# Substitutions in a nanobody against a putative monooxygenase

The target is a bacterial putative monooxygenase.

Target sequence: MPLTIIADIRAEAGREDLVHAELAKLVAPTRAEAGCLQYDLHRAHEDGRHFFFYETWEDRDLWQAHMAAPHIASYLAATEGAVASFTVTEMERVA

Starting nanobody, numbered sequentially along the chain: EVQLVESGGGVVQPGGSLRLSCAASGFPETNSPGYWYRQAAGIERELIAAIGSSGRTIYVDSVKGRFTISRDNSENTMYLQMNSLRAEDTGLYYCARYDYRRDGSRIDLKLIWGQGTLVTVSS

A model of the two together, with the target as the first chain:
Amino acid sequence: MPLTIIADIRAEAGREDLVHAELAKLVAPTRAEAGCLQYDLHRAHEDGRHFFFYETWEDRDLWQAHMAAPHIASYLAATEGAVASFTVTEMERVA
Amino acid sequence: EVQLVESGGGVVQPGGSLRLSCAASGFPETNSPGYWYRQAAGIERELIAAIGSSGRTIYVDSVKGRFTISRDNSENTMYLQMNSLRAEDTGLYYCARYDYRRDGSRIDLKLIWGQGTLVTVSS
Repeated sequence: MPLTIIADIRAEAGREDLVHAELAKLVAPTRAEAGCLQYDLHRAHEDGRHFFFYETWEDRDLWQAHMAAPHIASYLAATEGAVASFTVTEMERVA
Repeated sequence: EVQLVESGGGVVQPGGSLRLSCAASGFPETNSPGYWYRQAAGIERELIAAIGSSGRTIYVDSVKGRFTISRDNSENTMYLQMNSLRAEDTGLYYCARYDYRRDGSRIDLKLIWGQGTLVTVSS
């Protein structure tokens, strides 16, 4: 069964444009990764500091490999101190 | 408090070897993803190696075959074995690792950085 990931990322106040730009850089390389079925970046209407990924992966091992990918590591270095919180929820699609 | 402490840096001749350590304390999970970066003077920090929760490793091309990332979960320590060192490997080496806080299906992730350990490769 494919794995669904909901990723909630919140920028520090005043850092939302940087975080947006760096998150956007992840989209193309992540979609090219083995096992990535869906990787869609969203920005909340009511809080421009809140970003949301809807992701689907072939399995959990491939999603965990994504977390060690070079573009993720570059993102982490570029956004040091700019991300207030990062939360994921692991799910299985049931309908 | 969660902490990462790097050690093992030093001065070494070209062709030499060093083993860097990244000791973690206060982390609830021992196998969260971990990373080694380096920063040469005047350059942005760059990834050199990563290890995922399953133990899968990734290396950038410039260190492939020379550097090995590994992890000892029983000692909560991540390592970087650096062989065949070159002058261009000189820099400040940082480890980083996710502090995973699990509550059911929800995972809070916070990236923790060490303060760095200096590697100097000079003849």

All structures and binding changes described here are computed predictions rather than measurements.

## 1. R106->H

Might the R106->H mutant be expected to bind the target more poorly? Yes, poorer binding is expected, so R106 stays. This arginine, in the binder's CDR3 loop, rests against T87 on a target strand. With histidine the binder cannot be placed reliably, which may mean a short ring is a poor replacement for a long, flexible side chain.

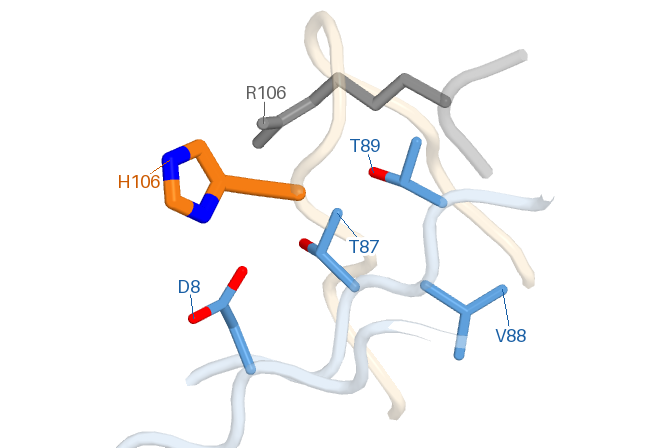
R106->H overlaid on the parent's pose, with the old side chain gray, the new one orange and target D8, T87, V88 and T89 blue. Throughout, dashed lines are the polar contacts of just the one model drawn; the discussion ignores those that don't recur across predictions.

## 2. L111->F

Can you tell whether L111->F improves the predicted affinity? It does, and this mutant becomes the parent sequence. Both side chains at this CDR3 position lie against L76 on a target helix, and the larger phenylalanine may cover that hydrophobic surface more fully.

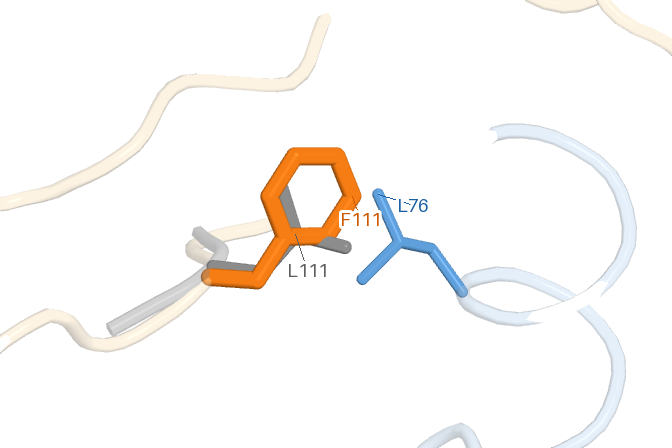
L111->F beside target L76.

## 3. Y98->F

Would Y98->F hurt the binder's modelled grip on the target? No, it is predicted to improve it, and F98 is carried forward. Either ring at this CDR3 position nestles among target M67, L76 and F86. These neighbours are nonpolar, so removing the hydroxyl plausibly spares the cost of burying a polar group.

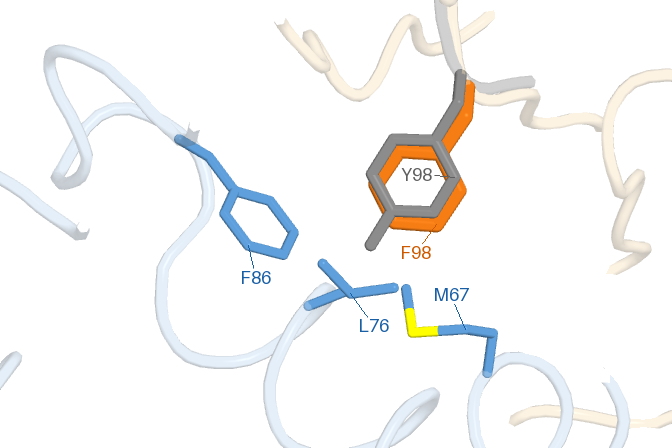
Y98->F with target M67, L76 and F86.

## 4. D108->Y

Is D108->Y likely to enhance affinity, reduce it or leave it alone? The prediction is roughly neutral, and D108 stays. In CDR3, a hydrogen bond to target T87 gives way to packing against the same residue, while binder R56 gains contact with target A65. The new packing may offset the lost bond.

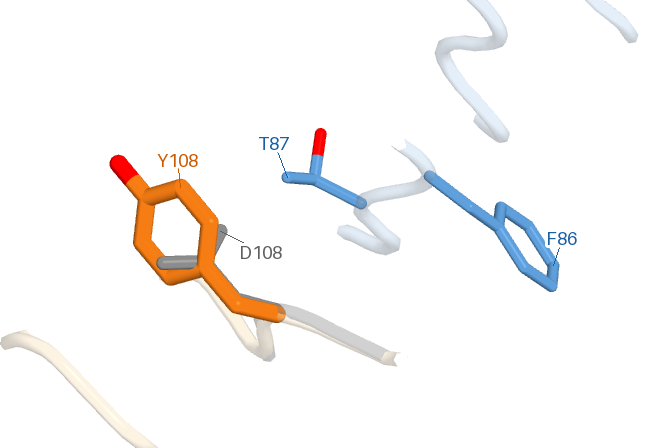
D108->Y near target F86 and T87.

## 5. F98->I

Should we expect poorer binding from F98->I? Yes, far poorer binding is predicted, and the parent sequence keeps F98. Without the ring against target M67, L76 and F86, no dependable binding arrangement emerges. Isoleucine is hydrophobic too, so this site seems to need the reach and flat face of an aromatic ring as well.

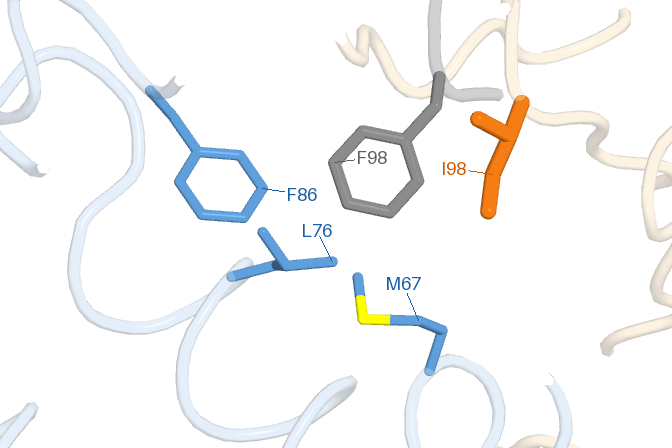
F98->I with target M67, L76 and F86.

## 6. D108->P

Could you say whether D108->P raises affinity? No, predicted affinity drops sharply, and the substitution is discarded. The aspartate hydrogen-bonds to target T87, whereas the mutant's placement is uncertain. Since tyrosine is tolerated here, the backbone is the likely problem. Binder I107 and L109 form backbone hydrogen bonds with target V88 and F86, and a rigid proline between them could distort that pairing.

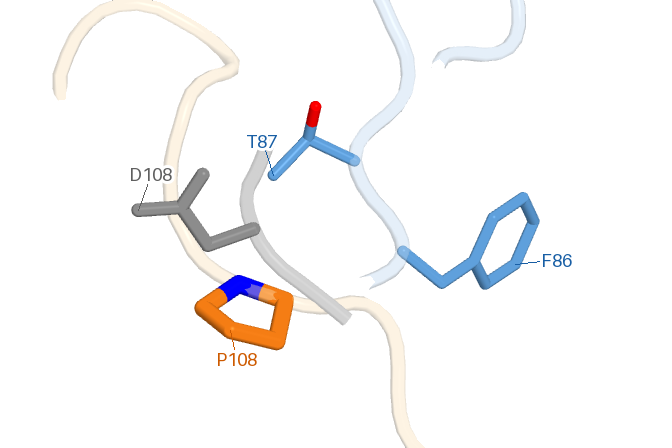
D108->P near target F86 and T87.

## 7. G52->A

Would G52->A loosen the binder's hold? No, the computed hold improves, and A52 joins the parent sequence. Glycine at this CDR2 position has no consistent target contact. Alanine grazes target Q64 and A68, and binder Y35 gains packing against target A73. Such light contact suggests that the methyl group may also help by steadying the loop.

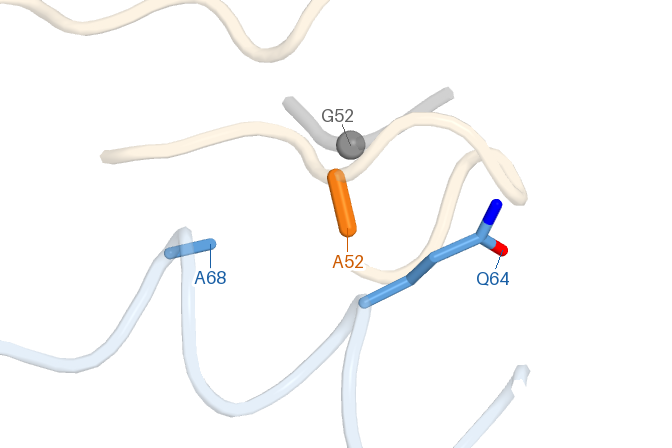
G52->A near target Q64 and A68.

## 8. S105->K

How would you class S105->K: affinity-enhancing, reducing or neutral? It is predicted to reduce affinity, so S105 remains. This CDR3 serine pairs its backbone with that of target E90, while lysine only brushes target T89. Losing that hydrogen bond probably matters, and it illustrates how a side chain can affect a contact made by the backbone.

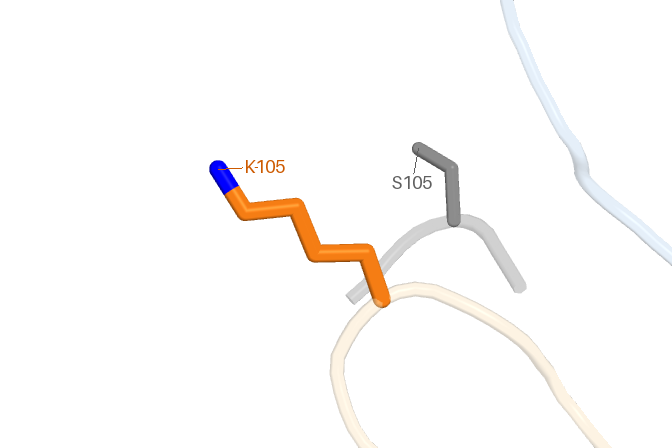
S105->K, with the parent binder overlaid on the mutant's pose.

## 9. Y35->M

Might Y35->M weaken binding? Yes, much weaker binding is expected, and Y35 is retained. This CDR1 tyrosine hydrogen-bonds to the backbone of target M67 and leans on target A73. Methionine has neither the hydroxyl nor the ring, which may be why the mutant finds no convincing position on the target.

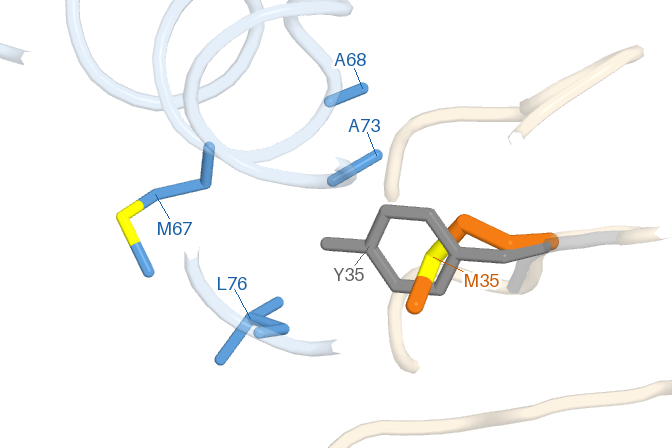
Y35->M overlaid on the parent's pose, with target M67, A68, A73 and L76.

## 10. S54->T

Does S54->T improve affinity for the target? No, predicted affinity is steady, and the parent sequence is unchanged. Serine at this CDR2 position makes no lasting contact, whereas threonine meets target D61 and Q64. Extra contact with these polar residues apparently adds little.

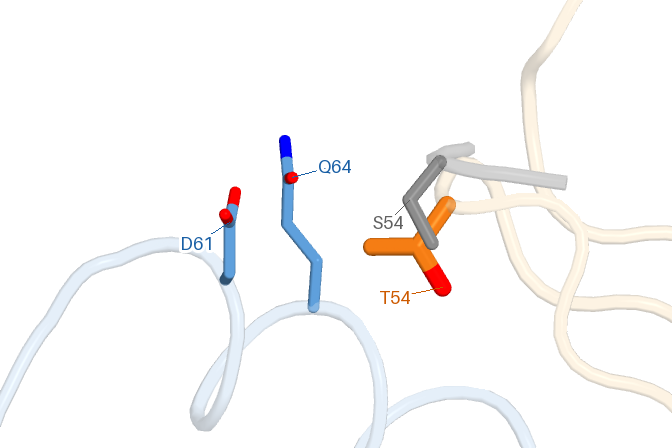
S54->T beside target D61 and Q64.

## 11. I58->Y + F111->L

Would I58->Y + F111->L hurt the binder's grip? No, modelled binding holds about steady, and the pair is not adopted. In CDR2, I58 touches target A68 and P70, while tyrosine keeps only P70. Binder residue 111 still meets target L76, which binder Y35 now reaches too. The substitutions could each be neutral or could cancel out.

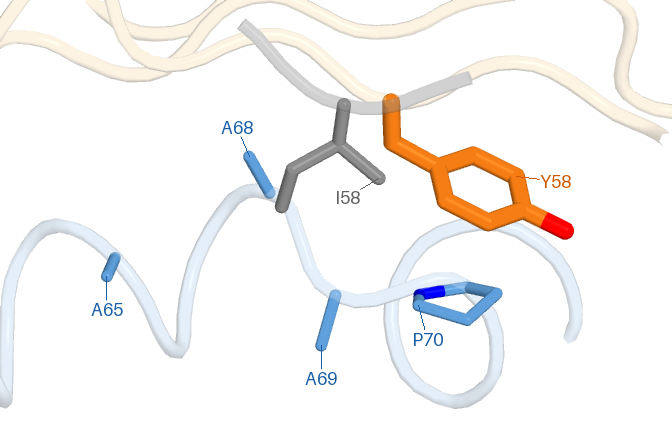
I58->Y with target A65, A68, A69 and P70.

## 12. S53->D

Is S53->D favorable, unfavorable or neutral for affinity? The prediction is unfavorable, so S53 stays. This CDR2 serine only skims target Q64, while aspartate both packs against it and hydrogen-bonds to it. The contacts do not explain the loss, though stripping water from a charged group may cost more than the bond returns.

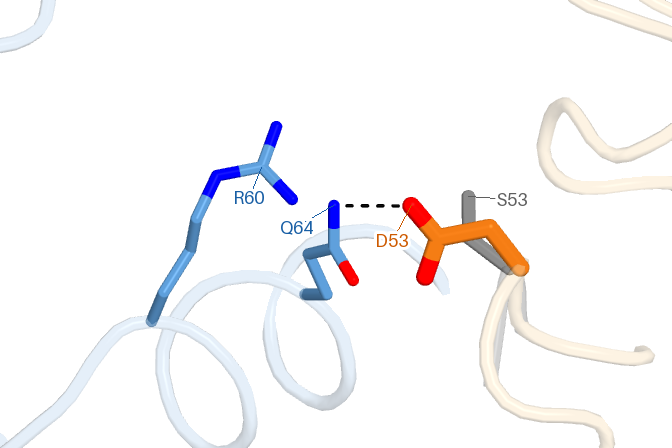
S53->D near target R60 and Q64.

## 13. Y100->R

Might the Y100->R mutant bind less well? No, similar binding is expected, and the parent sequence stands. The CDR3 tyrosine makes only glancing contact with target M67, and arginine finds no regular partner. Binder Y35 also loses its packing on target A73, so neither contact appears decisive.

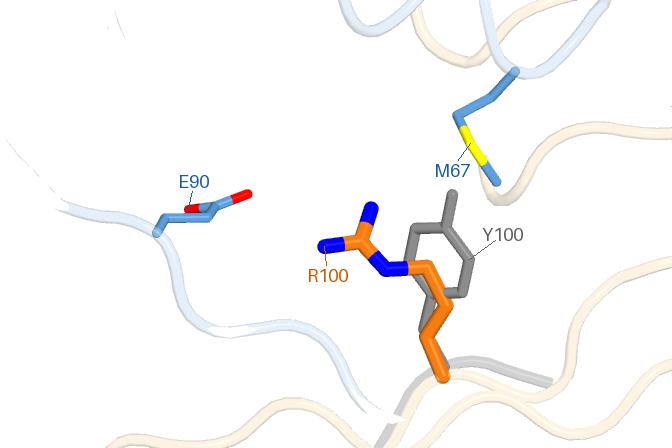
Y100->R with target M67 and E90.

## 14. R106->Q

Can you judge whether R106->Q improves affinity? No, computed affinity falls, and R106 is kept. Arginine's packing on target T87 is replaced by faint contacts with target T87, V88 and T89. As with histidine, the loss could reflect either a shorter reach or a missing positive charge.

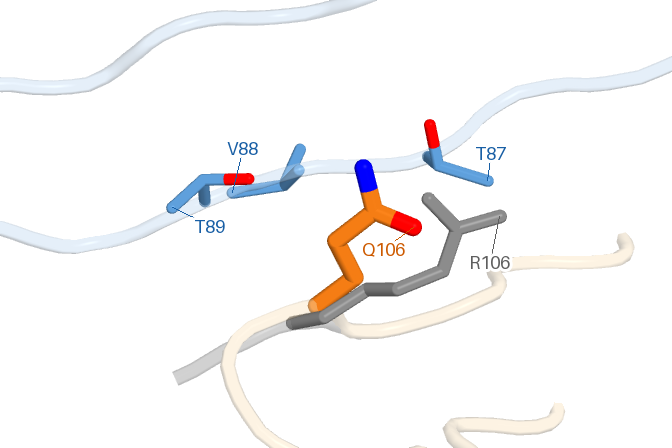
R106->Q alongside target T87, V88 and T89.

## 15. S105->T + R106->V

Would S105->T + R106->V weaken the binder's hold? Yes, the predicted weakening is large, and neither is kept. V106 still touches target T87, but T105 trades the backbone pairing with target E90 for a backbone hydrogen bond to target T89.

The whole binder shifts. Its Y35 and Y37 lose their bonds to the backbone of target M67 and A73, and Y35 bonds to the backbone of target Q64 instead. Binder P33 and L47 pick up target Q64 and A68, respectively. Two adjacent beta-branched residues may reshape CDR3, though neither can be blamed alone.

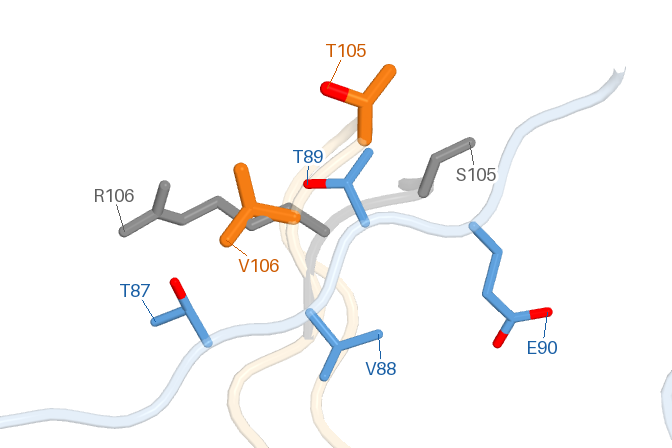
S105->T + R106->V with target T87, V88, T89 and E90.

## 16. S105->Y

Where does S105->Y belong: enhancing, reducing or neutral? Its predicted effect on affinity is about neutral, so serine stays. Tyrosine preserves the backbone bond with target E90 and packs against that residue, while binder I107 stops doing so. Set beside lysine, this suggests that keeping the backbone pairing matters more than side-chain size.

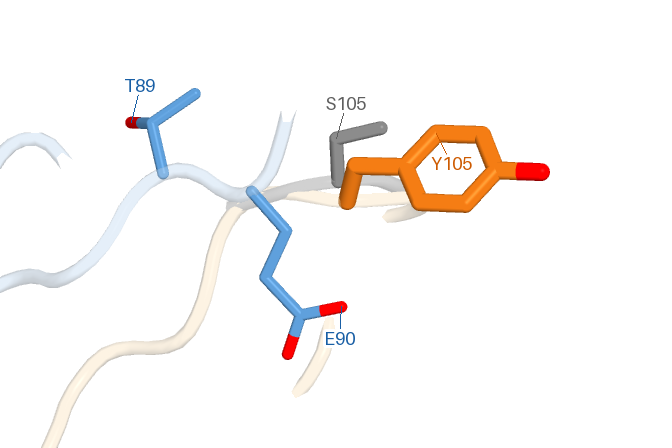
S105->Y near target T89 and E90.

## 17. L109->M + F111->L

Might L109->M + F111->L be expected to bind more poorly? No, better binding is predicted, and both substitutions are carried forward. In CDR3, M109 keeps the backbone bond to target F86 and the packing on target F86 and V88, gives up target T87 and reaches target W63. Binder L111 stays against target L76, joined by binder Y35. Flexible methionine may suit this aromatic patch, but it is never tested alone, so the gain belongs to the pair.

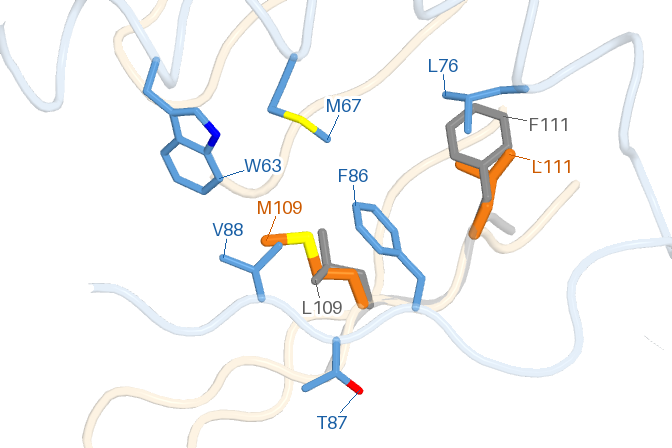
L109->M + F111->L with target W63, M67, L76, F86, T87 and V88.

## What this target wants from a binder

The best design overall is: EVQLVESGGGVVQPGGSLRLSCAASGFPETNSPGYWYRQAAGIERELIAAIASSGRTIYVDSVKGRFTISRDNSENTMYLQMNSLRAEDTGLYYCARFDYRRDGSRIDMKLIWGQGTLVTVSS

It carries G52->A + Y98->F + L109->M, with position 111 back at leucine. It is predicted to bind far better than the starting nanobody, and its interface is modelled with confidence.

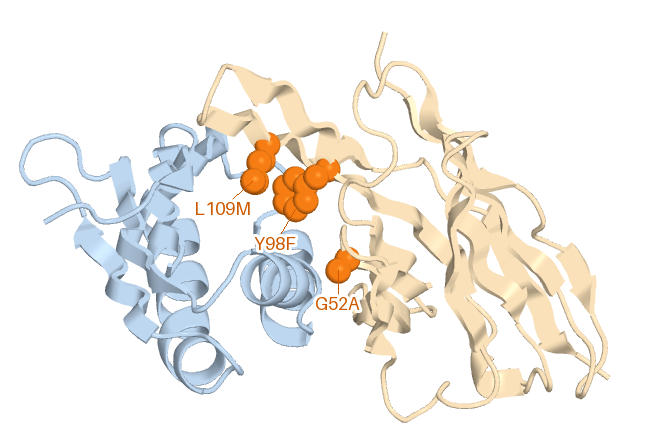
The final complex, with the target pale blue, the binder pale orange and the side chains that differ from the start as orange spheres.

The predictions favor nonpolar side chains against the target patch formed by W63, M67, L76, F86 and V88. Binder position 98 does best with phenylalanine, less well with tyrosine and poorly with isoleucine. Methionine at 109 works together with leucine at 111, although phenylalanine at 111 helps in the starting background.

They also favor a CDR3 whose backbone pairs with the target strand, with binder residues 105, 107 and 109 bonding to target E90, V88 and F86. Arginine is preferred at 106, while 105 accepts serine or tyrosine and 108 accepts aspartate or tyrosine.

Against the target's helical surface, the favored binder keeps Y35 and has alanine at 52. Its framework also takes part, with Y37 bonding to the backbone of target A73 and R45 forming a salt bridge with target E80, though neither is varied here.

The predictions argue against proline at binder position 108, methionine at 35, lysine at 105, aspartate at 53, and threonine and valine together at 105 and 106. Added contacts with polar target residues from positions 53 and 54 bring no predicted gain, so the priorities are a good hydrophobic fit and intact backbone pairing.